# Design review: a minibinder for a Desulfobacterales thioesterase domain

The target is a thioesterase domain-containing protein from unclassified Desulfobacterales, and the sequence used here may be one domain of it. The site combines the exposed edge of a β-strand with a neighbouring, largely nonpolar surface of helix and loops.

Target sequence: MDGFKTRRVIRLKETDGAGVIFFVNYFAFAHETYELFMEEIGYSLGRIIQQESFLLPIVHAESDYHRMLKLEDSITIVLNVSRIGRTSFTVVYDYFLEDEELAATVKTVHVCVDKTTLKKRPIPEELRQALEEYEKA

Starting binder, 86 residues: GFSERFEDVLELTVGGKKWTLDFSFEATQNPDGTAKADISALVRRPDGPIKGSLSAKAAFVTPLDARRFAREVAEFFLRLFASNLQ

This is the structural model for those sequences.
Amino acid sequence: MDGFKTRRVIRLKETDGAGVIFFVNYFAFAHETYELFMEEIGYSLGRIIQQESFLLPIVHAESDYHRMLKLEDSITIVLNVSRIGRTSFTVVYDYFLEDEELAATVKTVHVCVDKTTLKKRPIPEELRQALEEYEKA
Amino acid sequence: GFSERFEDVLELTVGGKKWTLDFSFEATQNPDGTAKADISALVRRPDGPIKGSLSAKAAFVTPLDARRFAREVAEFFLRLFASNLQ
Repeated sequence: MDGFKTRRVIRLKETDGAGVIFFVNYFAFAHETYELFMEEIGYSLGRIIQQESFLLPIVHAESDYHRMLKLEDSITIVLNVSRIGRTSFTVVYDYFLEDEELAATVKTVHVCVDKTTLKKRPIPEELRQALEEYEKA
Repeated sequence: GFSERFEDVLELTVGGKKWTLDFSFEATQNPDGTAKADISALVRRPDGPIKGSLSAKAAFVTPLDARRFAREVAEFFLRLFASNLQ
């Protein structure tokens, strides 16, 4: 499976006066992609907040920026799961330009915790299985 | 080339609680145009057991871009962390 994908075009509101993307938008785009991904696999953030007994807080983030994105660049963000542990998983977001040049990578580490105690707990089996369908080495 | 280093603390209130991010930033650009910028951060919730960390790297062409990089990444990470306690 080639990962979960979203596409977007960089717009003026996302850039500075020189047409270069504000760095904060890389993370904003990743988070929007994550929300869509979680909805696609049946665990929307709304469902988790309102109905589930667990939360998936981010405990670590990494990013690497190879090329500045600028106004009117068209990108595809590819989400893959890079590692699934007993209580945690890592999500990787690769930002590709139209010519398939990798402009940036963002990684987030999520930990499954009990909503009440905030102690680590195993990832629920159904969620684990859904994440595994997007796992890459 | 240039070299910059600084530390700062960002605060954000979410749900009536304060979140803080202590971060350090270091950037270097060599005369040949090669560059790096690193941010390291520790996120603290005043009353929670969970904390987080951030690492980010970028190539930069000016000191202004490096400062903007550090502040934008730090602020977004803090907001992202705070929102995940939903």

The binder's fourth strand pairs backbone to backbone with target Val59, Ala61, Ser63 and Tyr65. Its helix lies across target Phe23, Val24, Phe27, His31 and Ile58. All structures here are computed, and so is every verdict on whether a change strengthens, weakens or maintains binding; nothing is measured. Each round is built on the current lead and compared with it.

## The helix and the binder's tail

Round 1 puts tyrosine in place of Gln86, the binder's C-terminal residue, which only grazes target Ile49 and Leu55. The variant ranks lower. It yields no reliable model of the complex, so the cause cannot be traced to a contact.

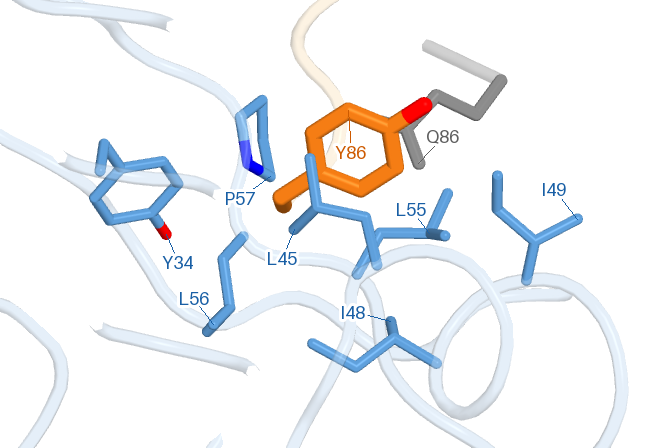
Tyrosine in place of Gln86, overlaid on the earlier pose near target Ile49, Leu55 and Pro57, with the old side chain gray, the new one orange and target residues blue. The close-ups each come from a single predicted structure, whose polar contacts are dashed; the description keeps to bonds found in a majority of the models.

Binder Phe81 rests against target Ile58 and Val59, and round 2 tries serine there. This is predicted to be harmful, and the binder's placement becomes uncertain. A small polar side chain probably cannot provide the nonpolar cover that the ring gives these residues.

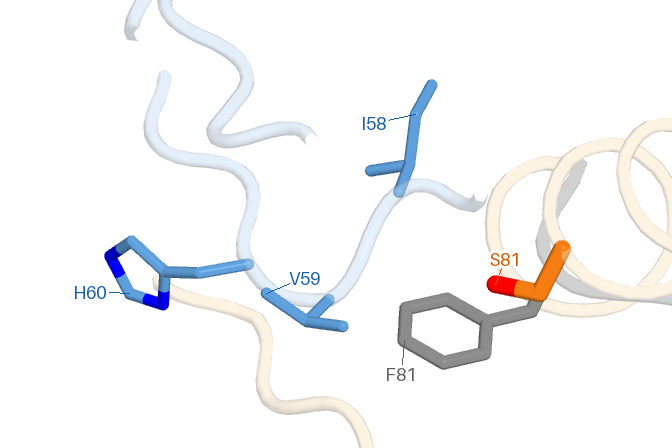
Serine in place of Phe81, with target Ile58, Val59 and His60.

Round 3 combines glutamine in place of Glu72 with arginine in place of Asn84. The glutamate lightly touches target Phe22 and Phe23, and the asparagine brushes target His31 and Ile58. The pair ranks lower, again without a dependable pose. Removing a negative charge and adding a long, positive side chain could each be responsible.

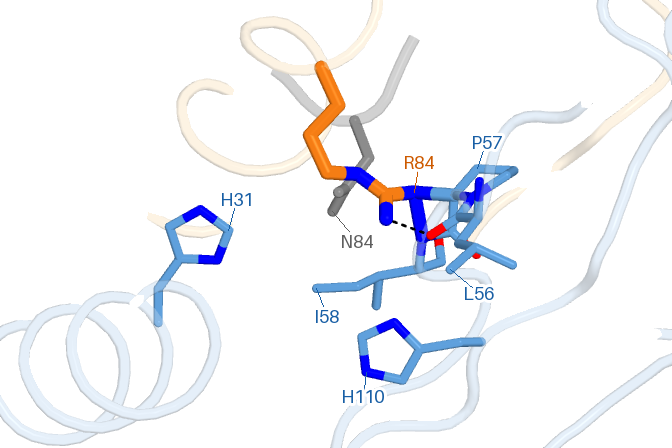
Arginine in place of Asn84, with target His31, Pro57 and Ile58.

In round 4, valine goes in place of binder Ala82, which has no consistent contact with the target. The change is predicted to be helpful and becomes part of the current lead. Valine has no consistent contact either, although binder Val61 now meets target Phe23 and binder Phe81 loses its packing on target Val59. The contacts do not explain the gain, which may come from packing within the binder.

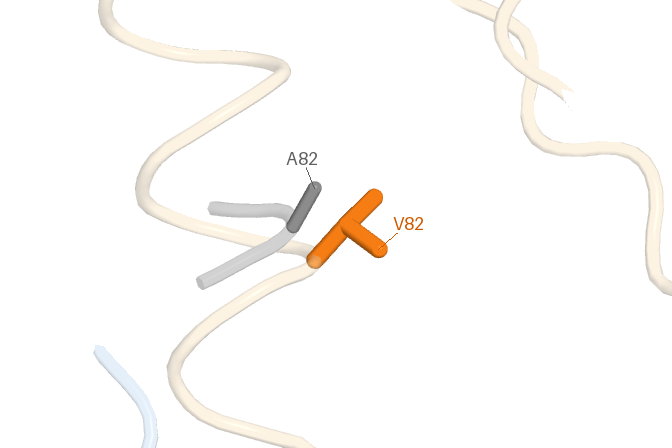
Valine in place of Ala82, with no target residue near enough to draw.

Round 5 tests tyrosine in place of binder Phe77, whose ring lies on target Ala61. The design ranks higher, and the tyrosine is carried forward. The ring keeps its contact while the added hydroxyl hydrogen-bonds to the backbone of target Ile58 and Val59. The likely benefit is a polar partner for that backbone at no cost in packing.

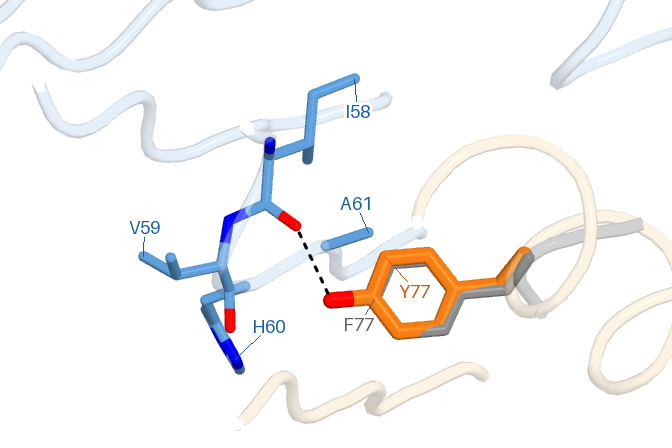
Tyrosine in place of Phe77, beside target Ile58, Val59 and Ala61.

Round 6 brings tyrosine in place of Phe69, which sits on target Phe23 and Tyr65, and isoleucine in place of Val73, which sits on target Phe27. Together they are predicted to be harmless but no improvement, so neither is kept. The new tyrosine meets target Phe22 and Phe23, the isoleucine stays on Phe27, and binder Glu72 loses a hydrogen bond to the Phe23 backbone. This aromatic patch seems to accept similar, slightly larger side chains.

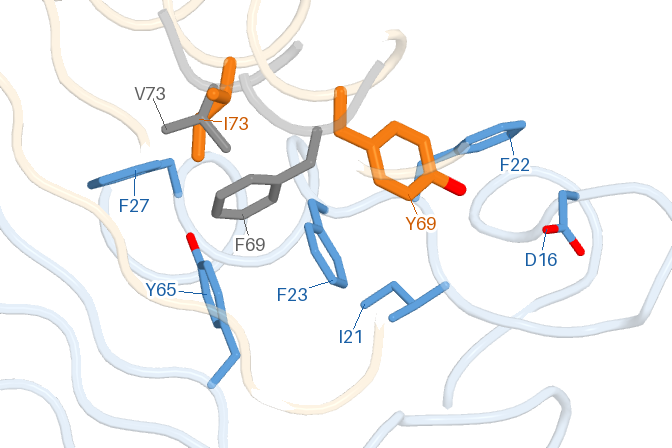
Tyrosine in place of Phe69 and isoleucine in place of Val73, among target Phe22, Phe23, Phe27 and Tyr65.

## The paired strands and the helix beside them

Round 7 places phenylalanine in place of Leu54 and arginine in place of Lys57. The leucine contacts target Phe27 and Ala61. The lysine pairs through its backbone with target Ser63 and Tyr65, and both lies against Asp64 and forms a salt bridge with it. The variant ranks far lower. Arginine preserves the pairing and salt bridge, whereas phenylalanine keeps Ala61 but loses Phe27. Suspicion falls on a poorly fitting ring, though this round alone cannot separate the changes.

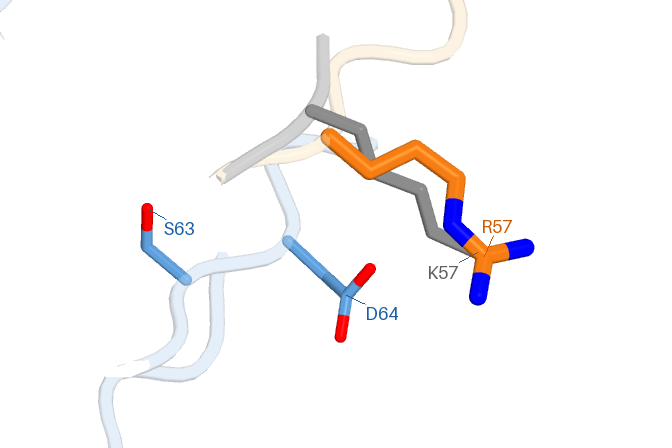
Arginine in place of Lys57, with target Ser63 and Asp64.

Binder Lys51 only skims target Val59, while binder Phe76 covers target Val24, Phe27 and Ala28. Round 8 substitutes glycine and tryptophan, respectively, and the combination is predicted to be harmful. Both positions keep the same partners, so the larger ring reaches nothing new. Its bulk or a glycine-loosened strand could be the cost.

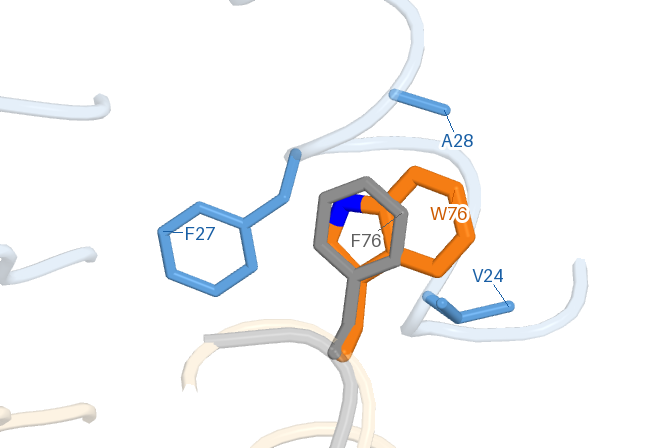
Tryptophan in place of Phe76, against target Val24, Phe27 and Ala28.

Round 9 pairs alanine in place of Gly52, which is just within reach of target Val59, with histidine in place of Lys57, the partner of target Asp64. The ranking falls sharply. Alanine now presses on Val59, and histidine keeps the backbone pairing without the salt bridge. Binder Tyr77 also loses its hydrogen bonds to the target backbone. The added methyl may shift the interface, and the shorter, mostly neutral histidine is probably a poor match for aspartate.

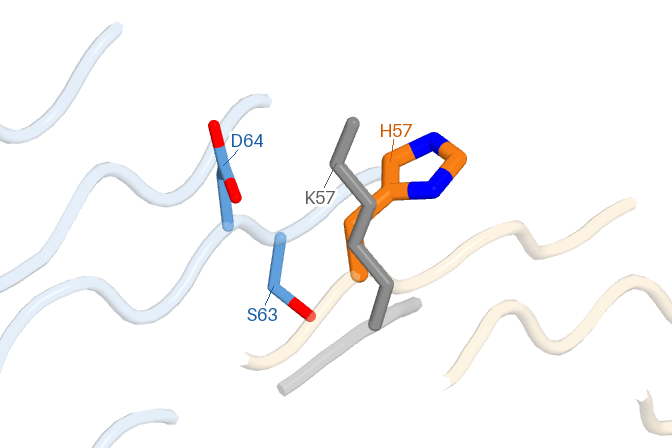
Histidine in place of Lys57, with target Ser63 and Asp64.

Round 10 uses threonine in place of Ser53 and lysine in place of Ser55. Binder Ser53 pairs with target Val59 and Ala61 and hydrogen-bonds to His60, while binder Ser55 pairs with target Ala61 and Ser63. This design ranks higher and becomes the current lead. The contacts are unchanged, so they offer no explanation. Threonine's preference for β-strands may help, as may a positive charge near target Glu62, but neither change is tested alone.

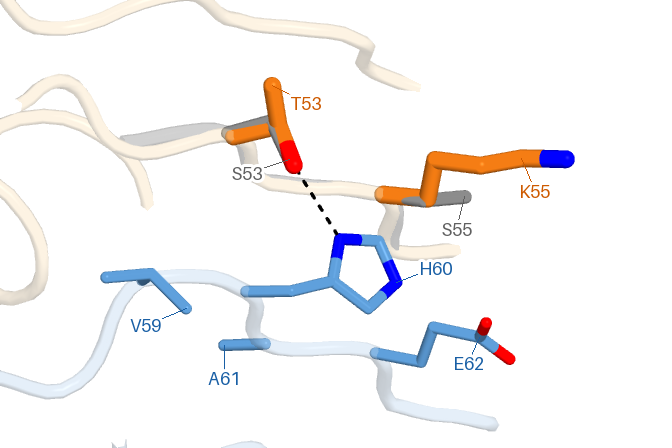
Threonine in place of Ser53 and lysine in place of Ser55, along target Val59, His60, Ala61 and Glu62.

In round 11, aspartate goes in place of Lys51, at the fringe of target Val59, and phenylalanine in place of Tyr77, which bonds to the backbone of target Ile58 and Val59. The pair is predicted to be harmful. The ring remains on target Ala61, but the hydrogen bonds go with the hydroxyl. That agrees with round 5, although the charge reversal at binder position 51 may contribute.

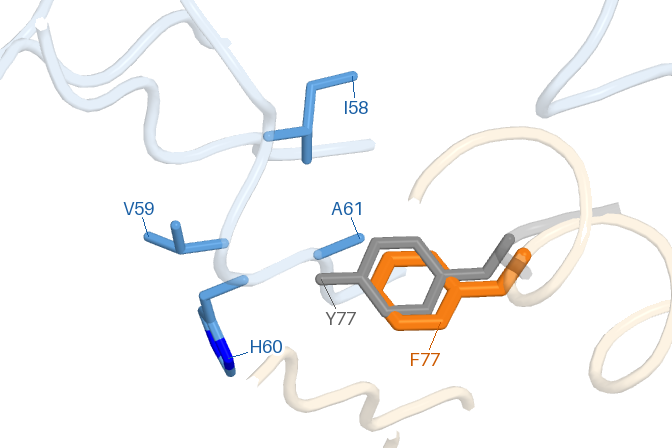
Phenylalanine in place of Tyr77, beside target Ile58, Val59 and Ala61.

Round 12 tests arginine in place of Lys57 on its own, opposite target Asp64. It ranks about level with the current lead, which keeps its lysine. Backbone pairing and the Asp64 salt bridge survive, though binder Arg68 loses its salt bridge to target Asp16. Either long, positive side chain appears to serve, which points more firmly to the phenylalanine at binder position 54 as the problem in round 7.

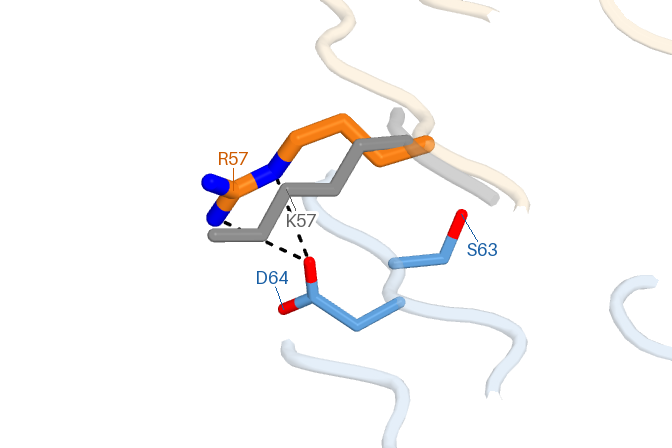
Arginine in place of Lys57 as a single change, with target Ser63 and Asp64.

Round 13 introduces tyrosine in place of Ala56, which has slight contact with target Ser63 and Tyr65, and serine in place of Leu85, which rests on target Pro57. The pair is predicted to be very harmful. The tyrosine reaches target Phe23 and Tyr65, but binder Phe69 loses its hold on Tyr65, and the serine only grazes target Leu55 and Pro57. Crowding at one end of the site and lost cover at the other are both plausible causes.

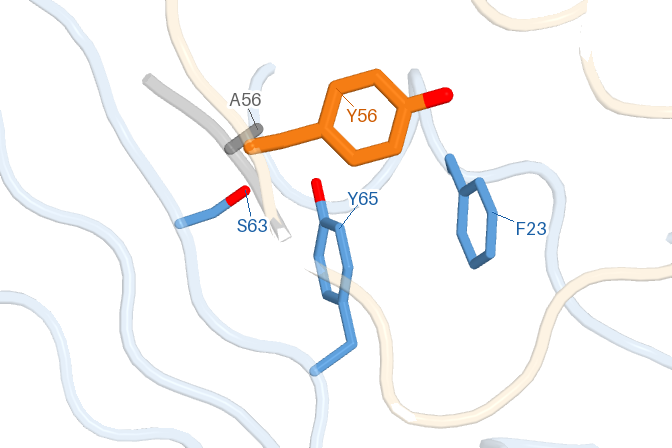
Tyrosine in place of Ala56, with target Phe23, Ser63 and Tyr65.

## The surface around target Pro57 and Ile58

Round 14 combines phenylalanine in place of Leu54, which touches target Phe27 and Ala61, with aspartate in place of Leu80, which touches target His31 and Ile58. The design ranks much lower and has no trustworthy pose. Burying a charge against isoleucine is likely to be costly, but the phenylalanine is already suspect, so the aspartate's share is unknown.

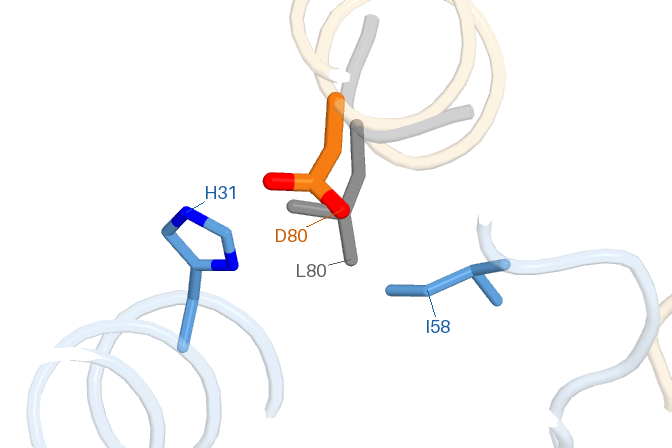
Aspartate in place of Leu80, with target His31 and Ile58.

Round 15 puts glutamine in place of Leu85, on target Pro57, and aspartate in place of Gln86, at the edge of target Leu55. A large loss in predicted binding follows. Glutamine makes only glancing contact with Leu55 and Pro57, and aspartate has no lasting partner. Together with round 13, this suggests that the proline ring needs a nonpolar neighbour, though both tests include a second change.

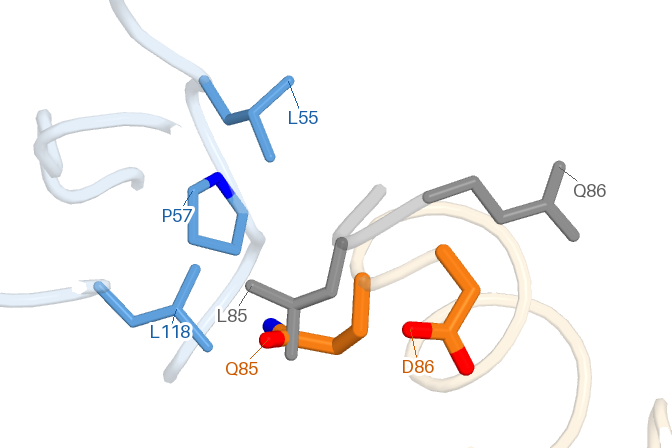
Glutamine in place of Leu85 and aspartate in place of Gln86, near target Leu55, Pro57 and Leu118.

Binder Ile50 lies against target Pro57 and Val59, and round 16 tries phenylalanine in its place. The variant ranks lower. The ring keeps both contacts and adds target Val113, while binder Pro49 comes away from target Leu118. In this setting, the ring may gain its extra reach by displacing the adjoining binder loop.

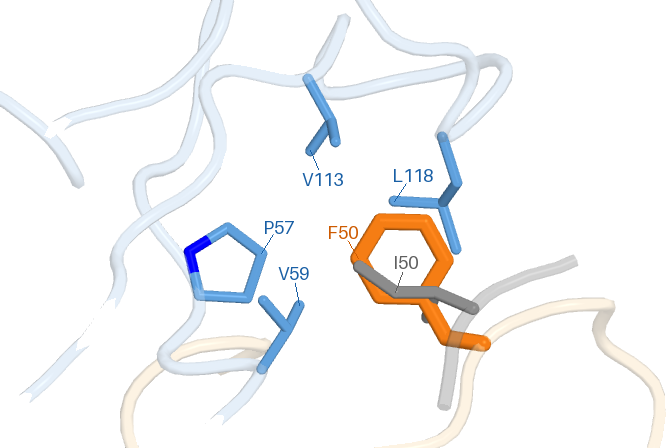
Phenylalanine in place of Ile50, with target Pro57, Val59, Val113 and Leu118.

Round 17 tests phenylalanine in place of binder Leu80, between target His31 and Ile58. It is predicted to be strongly harmful. The ring has the same partners as leucine, so the contacts alone do not explain the drop. The space probably suits a branched aliphatic shape better than a broad, flat one.

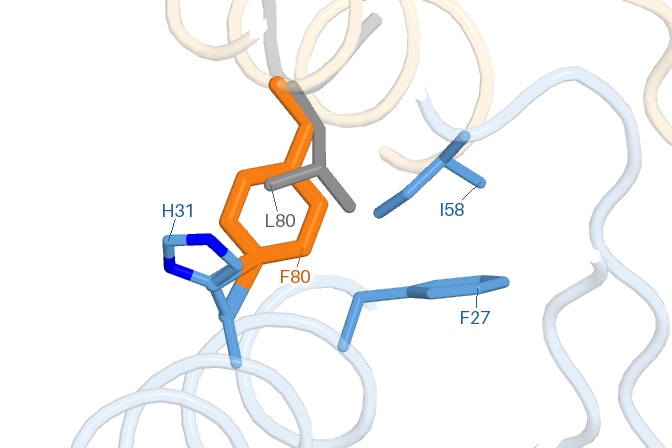
Phenylalanine in place of Leu80, with target Phe27, His31 and Ile58.

Round 18 puts glycine in place of Phe76, which covers target Val24, Phe27 and Ala28, and serine in place of Asn84, which loosely touches target His31, Leu45 and Leu55 through Ile58. The pair ranks higher and enters the current lead. Glycine hardly reaches the target, but serine settles against target Pro57 and Ile58 and hydrogen-bonds to the Ile58 backbone. Binder Tyr77 gives up its bonds to the target backbone, binder Val73 gains target Phe23 and Tyr65, and binder Ile50 gains target Leu118. Smaller side chains may let the helix reseat, although neither change can take the credit alone.

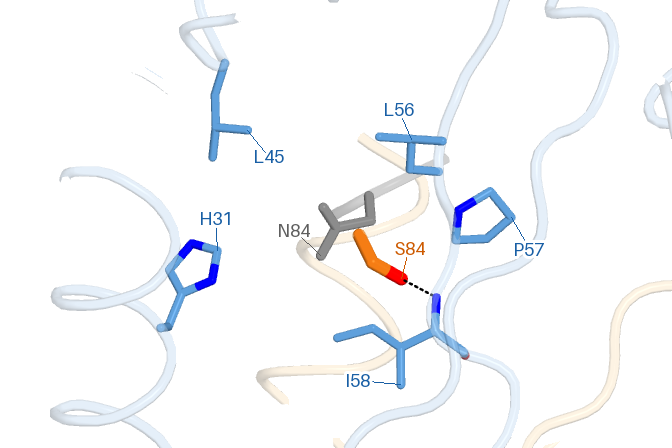
Serine in place of Asn84, with target His31, Leu56, Pro57 and Ile58.

Round 19 returns to phenylalanine in place of Ile50, which now contacts target Pro57 and Leu118. The change is predicted to be helpful and is kept. The ring holds both partners and adds target Val59, and binder Leu54 gains target Phe27 and Glu62, although binder Thr53 loses a backbone hydrogen bond to target His60. Unlike in round 16, the ring is accommodated with no loss at Leu118. The intervening changes at binder positions 76 and 84 presumably alter how it fits.

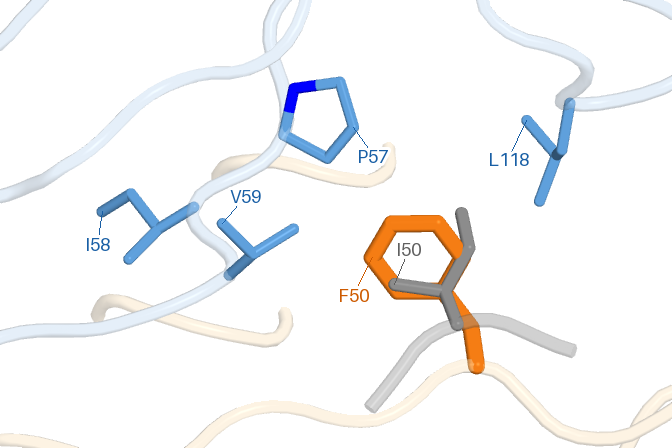
Phenylalanine in place of Ile50, with target Pro57, Ile58, Val59 and Leu118.

## The interface as a whole

The design from round 19 is the best overall. It ranks far above the start, and its interface is predicted with confidence. It carries Phe50, Thr53, Lys55, Gly76, Tyr77, Val82 and Ser84.

Final binder: GFSERFEDVLELTVGGKKWTLDFSFEATQNPDGTAKADISALVRRPDGPFKGTLKAKAAFVTPLDARRFAREVAEGYLRLFVSSLQ

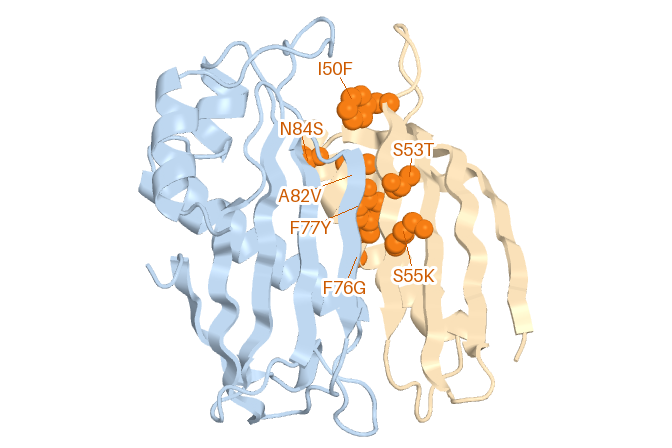
The final complex, with the target pale blue, the binder pale orange and side chains that differ from the start shown as orange spheres.

The predictions favor a binder strand paired with target Val59 through Tyr65. Threonine at binder position 53 and lysine at 55 suit it as a pair, and position 57 does well with lysine or arginine facing target Asp64. On the strand's inner face, leucine at 54 fares better than the variants carrying phenylalanine.

Beside that strand, the predictions favor well-fitted nonpolar cover. Binder Phe69 and Val73 lie on the aromatic patch of target Phe23, Phe27 and Tyr65, Leu80 and Phe81 on target Ile58, and Leu85 on target Pro57. Tyrosine is preferred at binder position 77 and a small serine at 84, the latter tested only alongside Gly76. The target backbone at Ile58 takes a hydrogen bond from one or the other, depending on the design. Valine at 82 is favored without steady target contact, and phenylalanine at 50 only once Gly76 and Ser84 are present.

The computed results argue against polar replacements at binder positions 80, 81 and 85, and against new rings at 54, 56, 80 and 86, though several of these were tested only in pairs. Added bulk is seldom rewarded on this target, and a change rejected in one design can merit another test once the rest of the interface has shifted.